# Varying an antibody Fv against lipoate–protein ligase

Target, lipoate–protein ligase from Methanomassiliicoccales: MERRVRVAGGKTLVLDVDCQGEEVVRIRISGDFFFYPEEGLAKLESFLVEEKVWKANDPGAIIADYLSENDLRAVGFGPSDLAFLLRGSKC

Starting Fv, numbered sequentially along each chain: VH: QITLKESGPTLVKPTQTLTLTCTVSGFSLTSYYVNWIRQPPGKALEWLGVIGPENAELYNAAFMSRLTITKDNSKNQVVLTMNNMDPVDTATYYCARFSPENNLYPFDYWGQGTLVTVSS VL: DIQMTQSPSSLSASVGDRVTITCKASQDIDSKLAWYQQKPGKAPKLLIYDASTRATGVPDRFSGSGYGTDFTFTISSLQPEDIATYFCQQTYDPVTTFGQGTKLEIK

The two are predicted to dock like this:
């Protein structure tokens, strides 16, 4: 599954969900944004899959806490909108 | 008290661009999603798109090529722009909100709606 | 997109009757389903969300149930003021979709 969205300033965010059978095995976030430190993006992507964050009661709060606790920063998307865009992630 | 109100009503000619403004009160556009939905006469509701508190924009694929939603948080305004209007686009247009609370996303407050008529 | 199929498309019932409306999703949407009431010339009003939770101020004669693909909306004792069109909506996917509506009349 691929979801392309526009963000402020005409920039694009792309969300890819990869499956093995009926199980989500990878979430990839790409597009026009900055992520600090850059290596942390893959860790966030793994965290989303491992914890099935899109199924939680408050996915935005979970993402926000993860970023804060791991000293990660995103510019160009926020935890609330990312949580919203991850809805319906399935195979 | 929470309110949303669409501008209009509006008469547009075919091929012209529609611009509608949703003015909100009682909540912050930095905390809530605002959606545009339309309803052609006697027909079902059609979701057009949404703008989020962190400025993500998501659109119905059928309208994505001619639709833009923008907002001004300080003016409490969300703006729908829809290019190349056609008589089939005649409908009542609504803005409506939801919050991401508990990952449920119900449309809990709606504007009263505004009639947009597209004719020669 | 997730297709939402409502039935019946219209129905007529007497005051005091139990009314049941169904909504079927084209895929599993868990419990992410809302029900709305729309009176002529008015915006929709939220009645039920998360399949079975009543919105604030909604009378307890309105209820919902279901999980997965098959959902039911019930009015336990129909009142004259319940004349309206009723819509379901899936809120599972950010690309939200609505059922076609059920027009309810009092005979």
């Amino acid at each position: 599954m691929e979801r392309r969205v526009r963000v402020a300033g005409g920039k694009t965010l792309v969300l890819d969900v990869d499956c093995q059978g009926e199980e989500v095995v990878r979430i990839r976030i790409s597009g026009d944004f900055f992520f600090y430190p850059e290596e942390g993006l893959a860790k966030l992507e793994s965290f989303l899959v491992e914890e099935k964050v899109w199924k939680a009661n408050d996915p935005g709060a979970i993402i926000a806490d993860y970023l804060s606790e791991n000293d990660l920063r995103a510019v160009g998307f926020g935890p609330s909108d990312l949580a919203f865009l991850l809805r319906g992630s399935k195979c | 008290q929470i309110t949303l109100k669409e501008s209009g009503p509006t008469l547009v000619k075919p091929t012209q661009t529609l611009t509608l403004t949703c003015t909100v009160s009682g909540f912050s556009l930095t905390s809530y999603y605002v959606n545009w939905i339309r309803q052609p006469p006697g027909k079902a509701l059609e979701w057009l798109g949404v703008i989020g508190p962190e400025n993500a924009e998501l659109y119905n694929a059928a309208f994505m090529s001619r639709l833009t939603i923008t907002k001004d948080n300080s003016k409490n305004q969300v703006v729908l722009t829809m290019n190349n209007m056609d008589p089939v686009d005649t409908a009542t247009y609504y803005c409506a909100r939801f919050s991401p609370e508990n990952n449920l996303y119900p449309f809990d407050y709606w504007g009263q709606g505004t009639l947009v008529t597209v004719s020669s | 997109d997730i297709q939402m199929t409502q039935s019946p498309s219209s129905l007529s019932a007497s005051v005091g009757d139990r009314v049941t409306i169904t909504c079927k999703a084209s895929q599993d949407i868990d419990s992410k389903l809302a029900w709305y009431q729309q009176k002529p010339g008015k915006a929709p009003k939220l009645l039920i969300y998360d399949a079975s939770t009543r919105a604030t101020g909604v009378p307890d004669r309105f209820s919902g149930s279901g999980y997965g693909t098959d959902f039911t909306f019930t009015i336990s004792s129909l009142q004259p003021e319940d004349i309206a069109t009723y819509f379901c909506q899936q809120t599972y996917d950010p690309v939200t979709t609505f059922g076609q509506g059920t027009k309810l009349e009092i005979k």

Every structure and binding outcome described here came from computation rather than experiment.

## 1. Heavy-chain p.Ala56Leu

Leucine replaced heavy-chain Ala56 in CDR-H2, which rested against target Asp81 and hydrogen-bonded to it through its backbone. In this variant, predicted recognition of the target improved over the starting design, making it the running best.

Leucine kept those contacts and also reached target Val5, Phe84 and Leu85, probably covering a hydrophobic patch beyond alanine's reach.

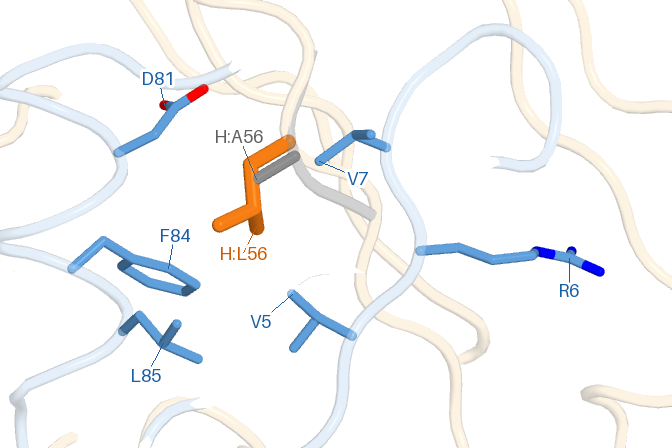
Heavy-chain p.Ala56Leu, with the old side chain gray, the new one orange, and target residues including Val5, Asp81, Phe84 and Leu85 blue. Throughout, dashed lines are the polar contacts of just the one model drawn; a bond that most other predictions lack is treated as absent in the text.

## 2. Heavy-chain p.Glu54Ser/p.Phe98Met

Heavy-chain Glu54 in CDR-H2 lay along target Gly78 to Asp81, hydrogen-bonding to the backbone despite Asp81's like charge. Heavy-chain Phe98 in CDR-H3 touched target Phe84. When serine and methionine were introduced, predicted binding held steady, and the running best stayed.

Serine hydrogen-bonded to target Ser80 and Asp81, while methionine only grazed target Phe84 and Arg87. Reduced repulsion may have offset lost packing.

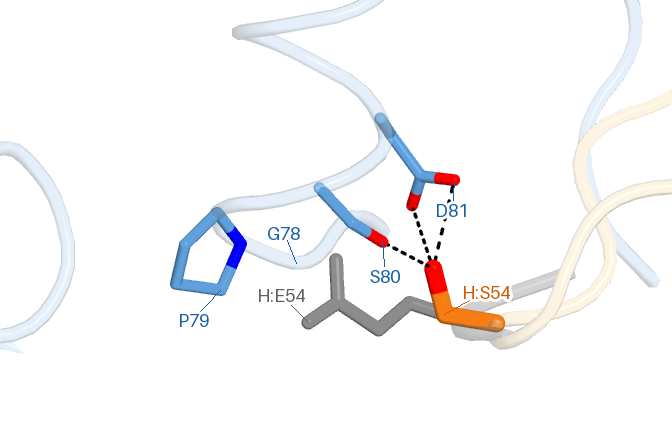
Heavy-chain p.Glu54Ser beside target Gly78, Pro79, Ser80 and Asp81.

## 3. Heavy-chain p.Tyr33His

Heavy-chain Tyr33 in CDR-H1 hydrogen-bonded to target Ser80 and Asp81 and leaned on target Phe84. With histidine there, the modelled association seemed to hold, and the edit was not carried forward.

Histidine still bonded to Asp81 and contacted Phe84, while neighbouring binder residues gained contacts with Ser80. A smaller polar ring apparently sufficed.

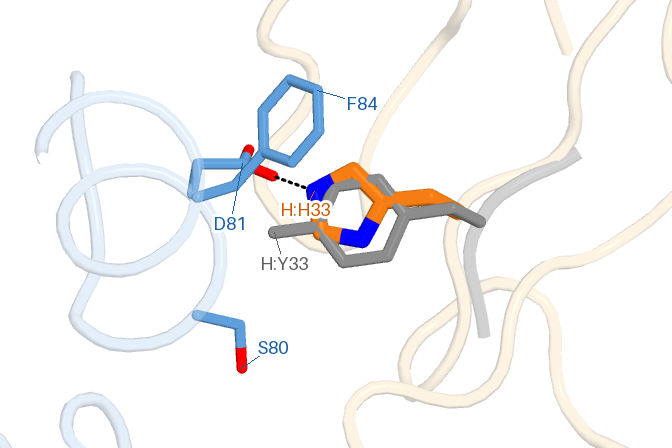
Heavy-chain p.Tyr33His beside target Ser80, Asp81 and Phe84.

## 4. Heavy-chain p.Val50Arg/light-chain p.Asp93Glu

Heavy-chain Val50 in CDR-H2 touched target Phe84, and light-chain Asp93 in CDR-L3 formed a salt bridge with target Arg3. In predicted binding, the edits made the binder far inferior to the running best.

The variant could not be placed reliably on the target. Forcing a long, charged arginine against Phe84 was a plausible cause, but neither edit was tested alone.

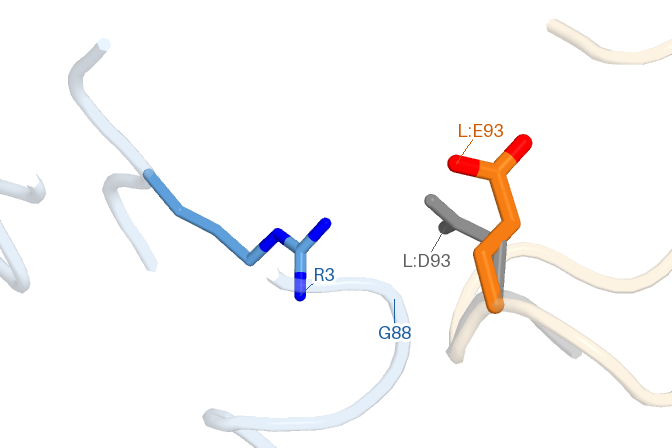
Light-chain p.Asp93Glu, laid onto the earlier design's pose, beside target Arg3 and Gly88.

## 5. Light-chain p.Asp28Tyr/p.Asp93His

Light-chain Asp28 in CDR-L1 scarcely reached target Lys90, while light-chain Asp93 paired with target Arg3. Substituting tyrosine and histidine seemed to diminish predicted affinity, so both were dropped.

Tyrosine settled against Lys90, but histidine only brushed Arg3. Losing the salt bridge may have mattered, although the edits' effects could not be separated.

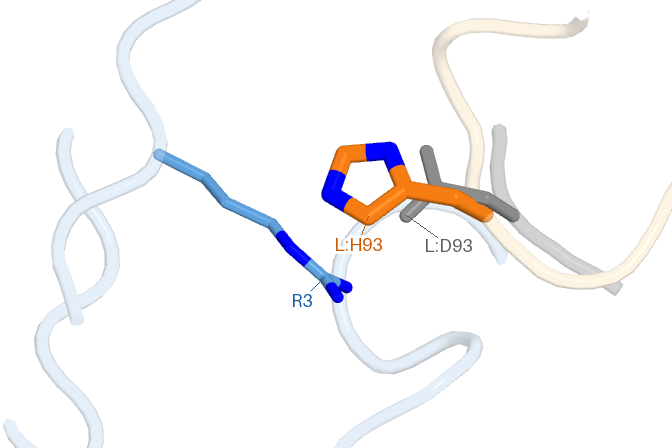
Light-chain p.Asp93His beside target Arg3.

## 6. Heavy-chain p.Glu54His

Histidine replaced heavy-chain Glu54, which hydrogen-bonded to the backbone of target Ser80 and Asp81. In this variant, computed recognition was poorer than in the running best.

Histidine touched target Gly78 and bonded to Asp81, but the bonds to the target backbone disappeared, as did those from the backbone of heavy-chain Asn55 and Leu56 to Asp81. The ring probably unsettled the loop.

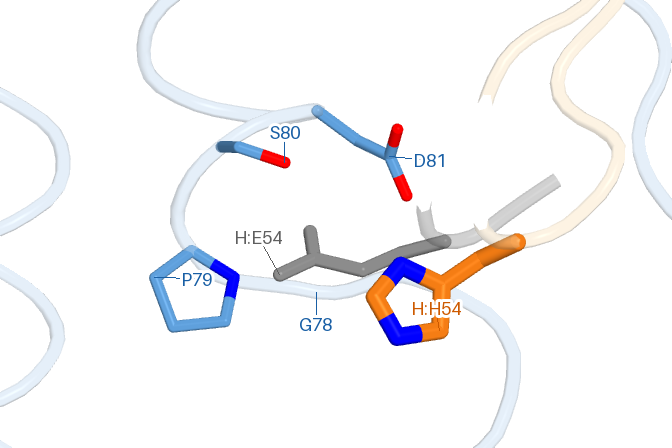
Heavy-chain p.Glu54His beside target Gly78, Pro79, Ser80 and Asp81.

## 7. Heavy-chain p.Phe98Gln

Heavy-chain Phe98 set its ring against target Phe84. When glutamine was introduced, predicted binding improved, and this design became the running best.

Glutamine made only glancing contact with target Phe84 and Arg87. Elsewhere, heavy-chain Glu54 gained a hydrogen bond to target Ser80, and heavy-chain Asn103 packed against target Asn57. Removing the ring may have let the loops settle, though glutamine's own contacts did not explain the gain.

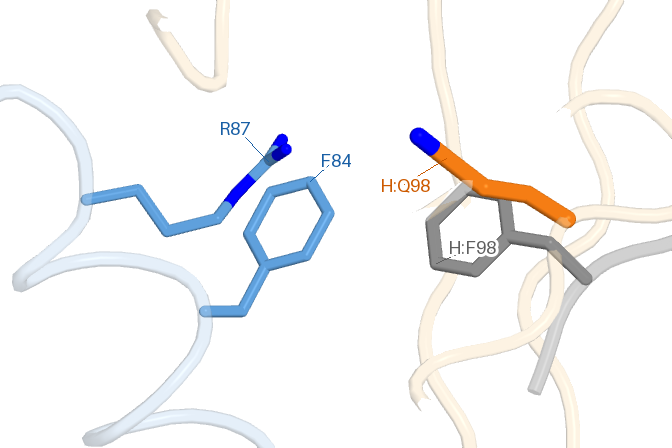
Heavy-chain p.Phe98Gln beside target Phe84 and Arg87.

## 8. Heavy-chain p.Glu54Lys/p.Gln98Trp

Heavy-chain Glu54 bonded to the backbone of target Gly78, Ser80 and Asp81, while heavy-chain Gln98 skimmed target Phe84 and Arg87. With lysine and tryptophan, the modelled association seemed to deteriorate sharply.

No dependable binding arrangement emerged. Lysine might attract Asp81 but cannot accept hydrogen bonds as glutamate does, and tryptophan may have crowded Phe84. Either could have been responsible.

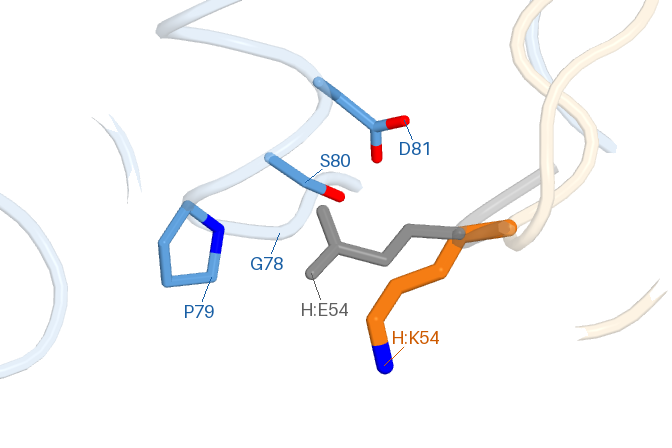
Heavy-chain p.Glu54Lys beside target Gly78, Pro79, Ser80 and Asp81.

## 9. Heavy-chain p.Leu56Phe

Heavy-chain Leu56 nestled among target Val5, Asp81, Phe84 and Leu85. In predicted binding, phenylalanine left the binder far inferior to the running best.

The ring lost contact with Leu85, and heavy-chain Tyr33 and Glu54 lost hydrogen bonds to Asp81. The patch apparently selected for shape as well as hydrophobicity, fitting a branched side chain better than a flat ring.

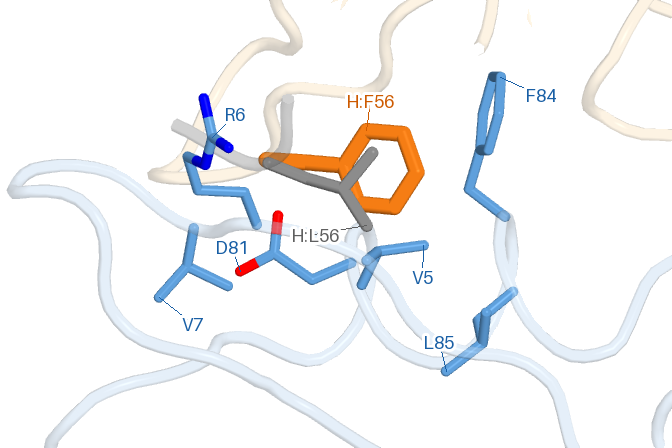
Heavy-chain p.Leu56Phe beside target Val5, Asp81, Phe84 and Leu85.

## 10. Heavy-chain p.Gly52Tyr/p.Leu58Val

In CDR-H2, heavy-chain Gly52 hardly met target Asp81, and heavy-chain Leu58 rested on target Val5. Substituting tyrosine and valine seemed to diminish predicted affinity greatly.

The complex was too uncertain for its contacts to be read. Tyrosine may have lacked room where glycine sat, although shortening Leu58 could also have contributed.

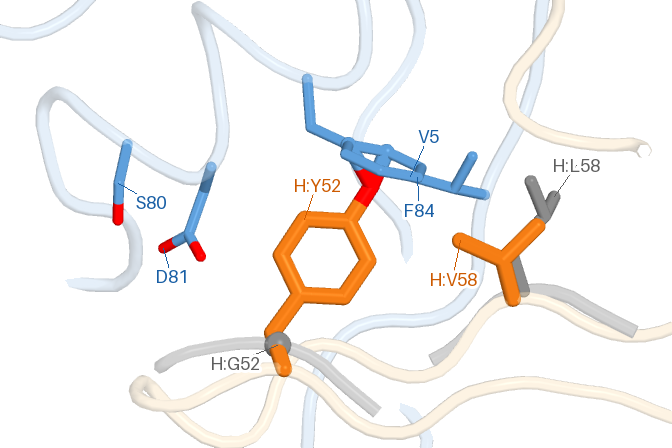
Heavy-chain p.Gly52Tyr/p.Leu58Val beside target Val5, Ser80, Asp81 and Phe84.

## 11. Heavy-chain p.Asn55Gly/p.Leu58Ile

Heavy-chain Asn55 in CDR-H2 lay against target Ala8 and bonded through its backbone to target Ala8 and Asp81. Heavy-chain Leu58 touched target Val5. In the variant with glycine and isoleucine, predicted recognition improved, and both edits entered the running best.

Glycine kept the backbone bonds, while isoleucine contacted target Phe84 as well as Val5. An easier turn at glycine, broader hydrophobic packing, or both may have helped.

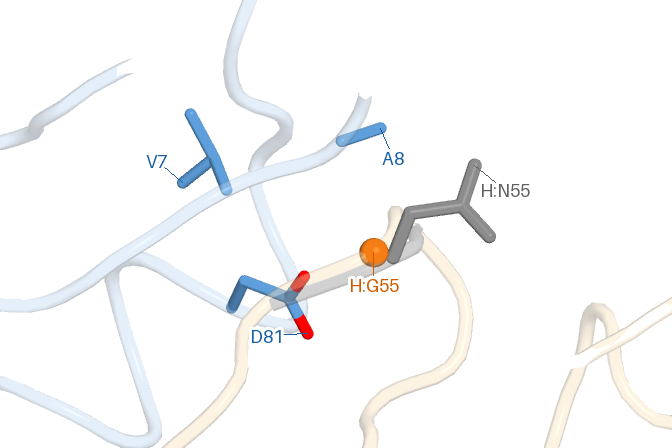
Heavy-chain p.Asn55Gly beside target Val7, Ala8 and Asp81.

## 12. Heavy-chain p.Gly55Met

Heavy-chain Gly55 met target Ala8 and Asp81 through backbone hydrogen bonds alone. When methionine was introduced into the running best, predicted binding declined steeply.

Methionine kept those bonds and reached target Val7 and Phe77, but heavy-chain Tyr33 lost its bonds to Asp81, and heavy-chain Glu54 its bond to target Gly78. The added packing probably displaced more useful contacts.

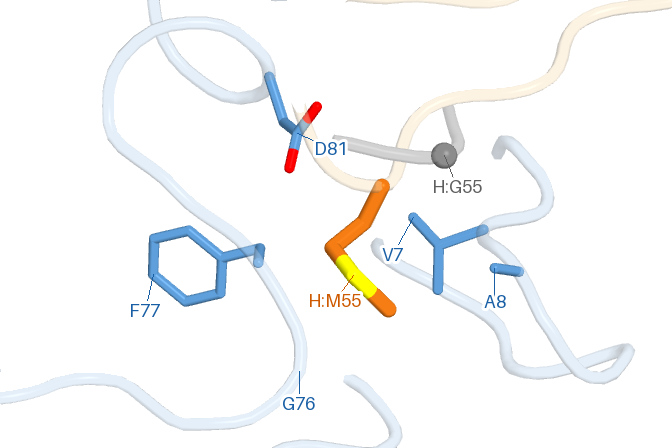
Heavy-chain p.Gly55Met beside target Val7, Ala8, Phe77 and Asp81.

## 13. Light-chain p.Pro94Asn

Light-chain Pro94 in CDR-L3 sat against target Arg3, Phe84 and Arg87. With asparagine, the computed association seemed to deteriorate severely.

Asparagine still touched Phe84 and bonded to the backbone of target Leu85, but no longer packed against the arginines. The new bond probably could not replace proline's nonpolar surface and rigidity.

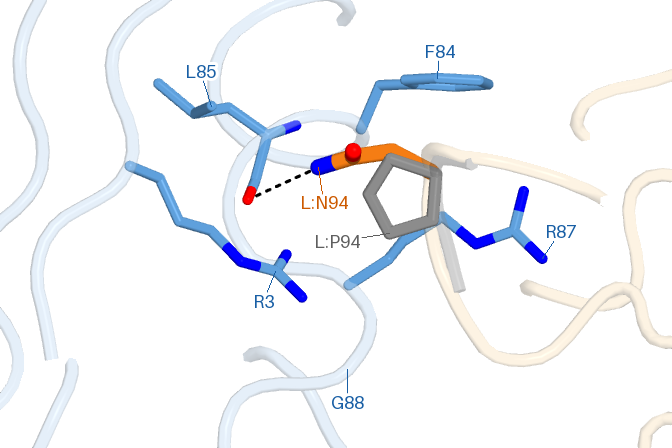
Light-chain p.Pro94Asn beside target Arg3, Phe84, Leu85 and Arg87.

## 14. Heavy-chain p.Val50Tyr

Heavy-chain Val50 offered a compact hydrophobic surface to target Phe84. In predicted binding, tyrosine made the binder inferior to the running best.

Tyrosine also touched Phe84, but heavy-chain Glu54 lost its bonds to the backbone of target Gly78 and Ser80 as other contacts formed. The extra bulk likely shifted CDR-H2 across the target.

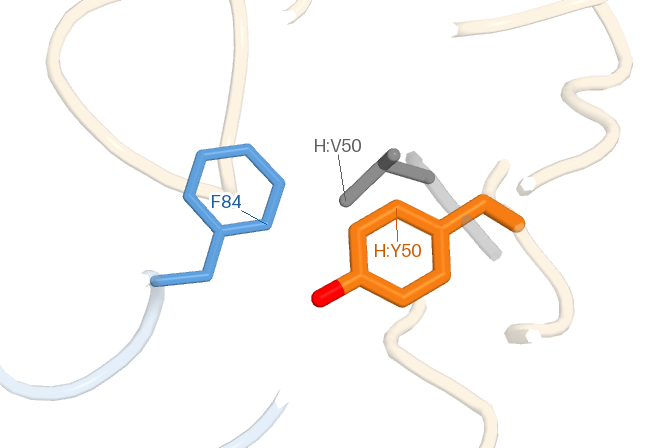
Heavy-chain p.Val50Tyr beside target Phe84.

## 15. Heavy-chain p.Glu54Asp

Heavy-chain Glu54 bonded to the backbone of target Gly78, Ser80 and Asp81, and to Ser80's side chain. Shortening it to aspartate seemed to diminish predicted affinity greatly.

Aspartate lost the bonds to Gly78 and the Ser80 side chain, yet remained near negatively charged Asp81. It probably paid glutamate's electrostatic cost without the reach to compensate.

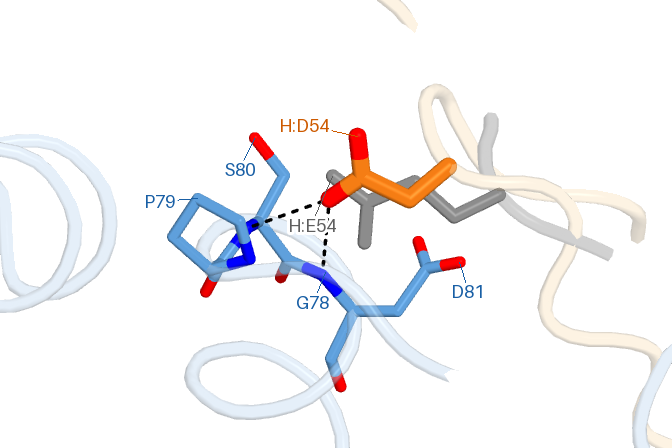
Heavy-chain p.Glu54Asp beside target Gly78, Pro79, Ser80 and Asp81.

## The overall best design

Design 11, carrying heavy-chain p.Asn55Gly/p.Ala56Leu/p.Leu58Ile/p.Phe98Gln, had a confidently modelled interface and was predicted to bind far better than the start.

Its sequence: VH: QITLKESGPTLVKPTQTLTLTCTVSGFSLTSYYVNWIRQPPGKALEWLGVIGPEGLEIYNAAFMSRLTITKDNSKNQVVLTMNNMDPVDTATYYCARQSPENNLYPFDYWGQGTLVTVSS VL: DIQMTQSPSSLSASVGDRVTITCKASQDIDSKLAWYQQKPGKAPKLLIYDASTRATGVPDRFSGSGYGTDFTFTISSLQPEDIATYFCQQTYDPVTTFGQGTKLEIK

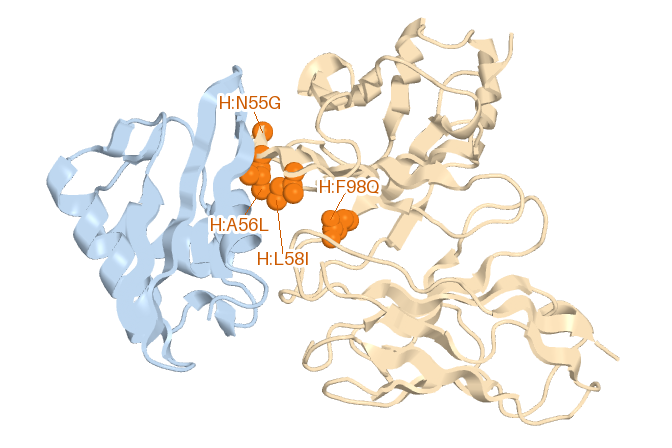
The whole final complex, with the target pale blue, the binder pale orange, and side chains differing from the start as orange spheres.

## What this target wants from a binder

The predictions favored hydrophobic side chains of moderate size around target Phe84: heavy-chain Val50 and Leu56, and light-chain Pro94. Heavy-chain Gly55 and Ile58 were favored as a pair, and glutamine was preferred to phenylalanine at heavy-chain position 98.

Around target Ser80 and Asp81, they favored hydrogen bonds from heavy-chain Glu54, the CDR-H2 backbone, and tyrosine or histidine at heavy-chain position 33. Light-chain Asp93 supplied a negative partner for target Arg3. Heavy-chain Glu57, Asn103 and Tyr105 and light-chain Thr91 and Tyr92 also carried contacts but were never varied.

The predictions argued against bulky side chains at heavy-chain positions 50 and 55, phenylalanine at 56, histidine or aspartate at 54, and asparagine at light-chain position 94. Extra contacts tended not to pay when they disturbed the hydrogen bonds along target Gly78 to Asp81.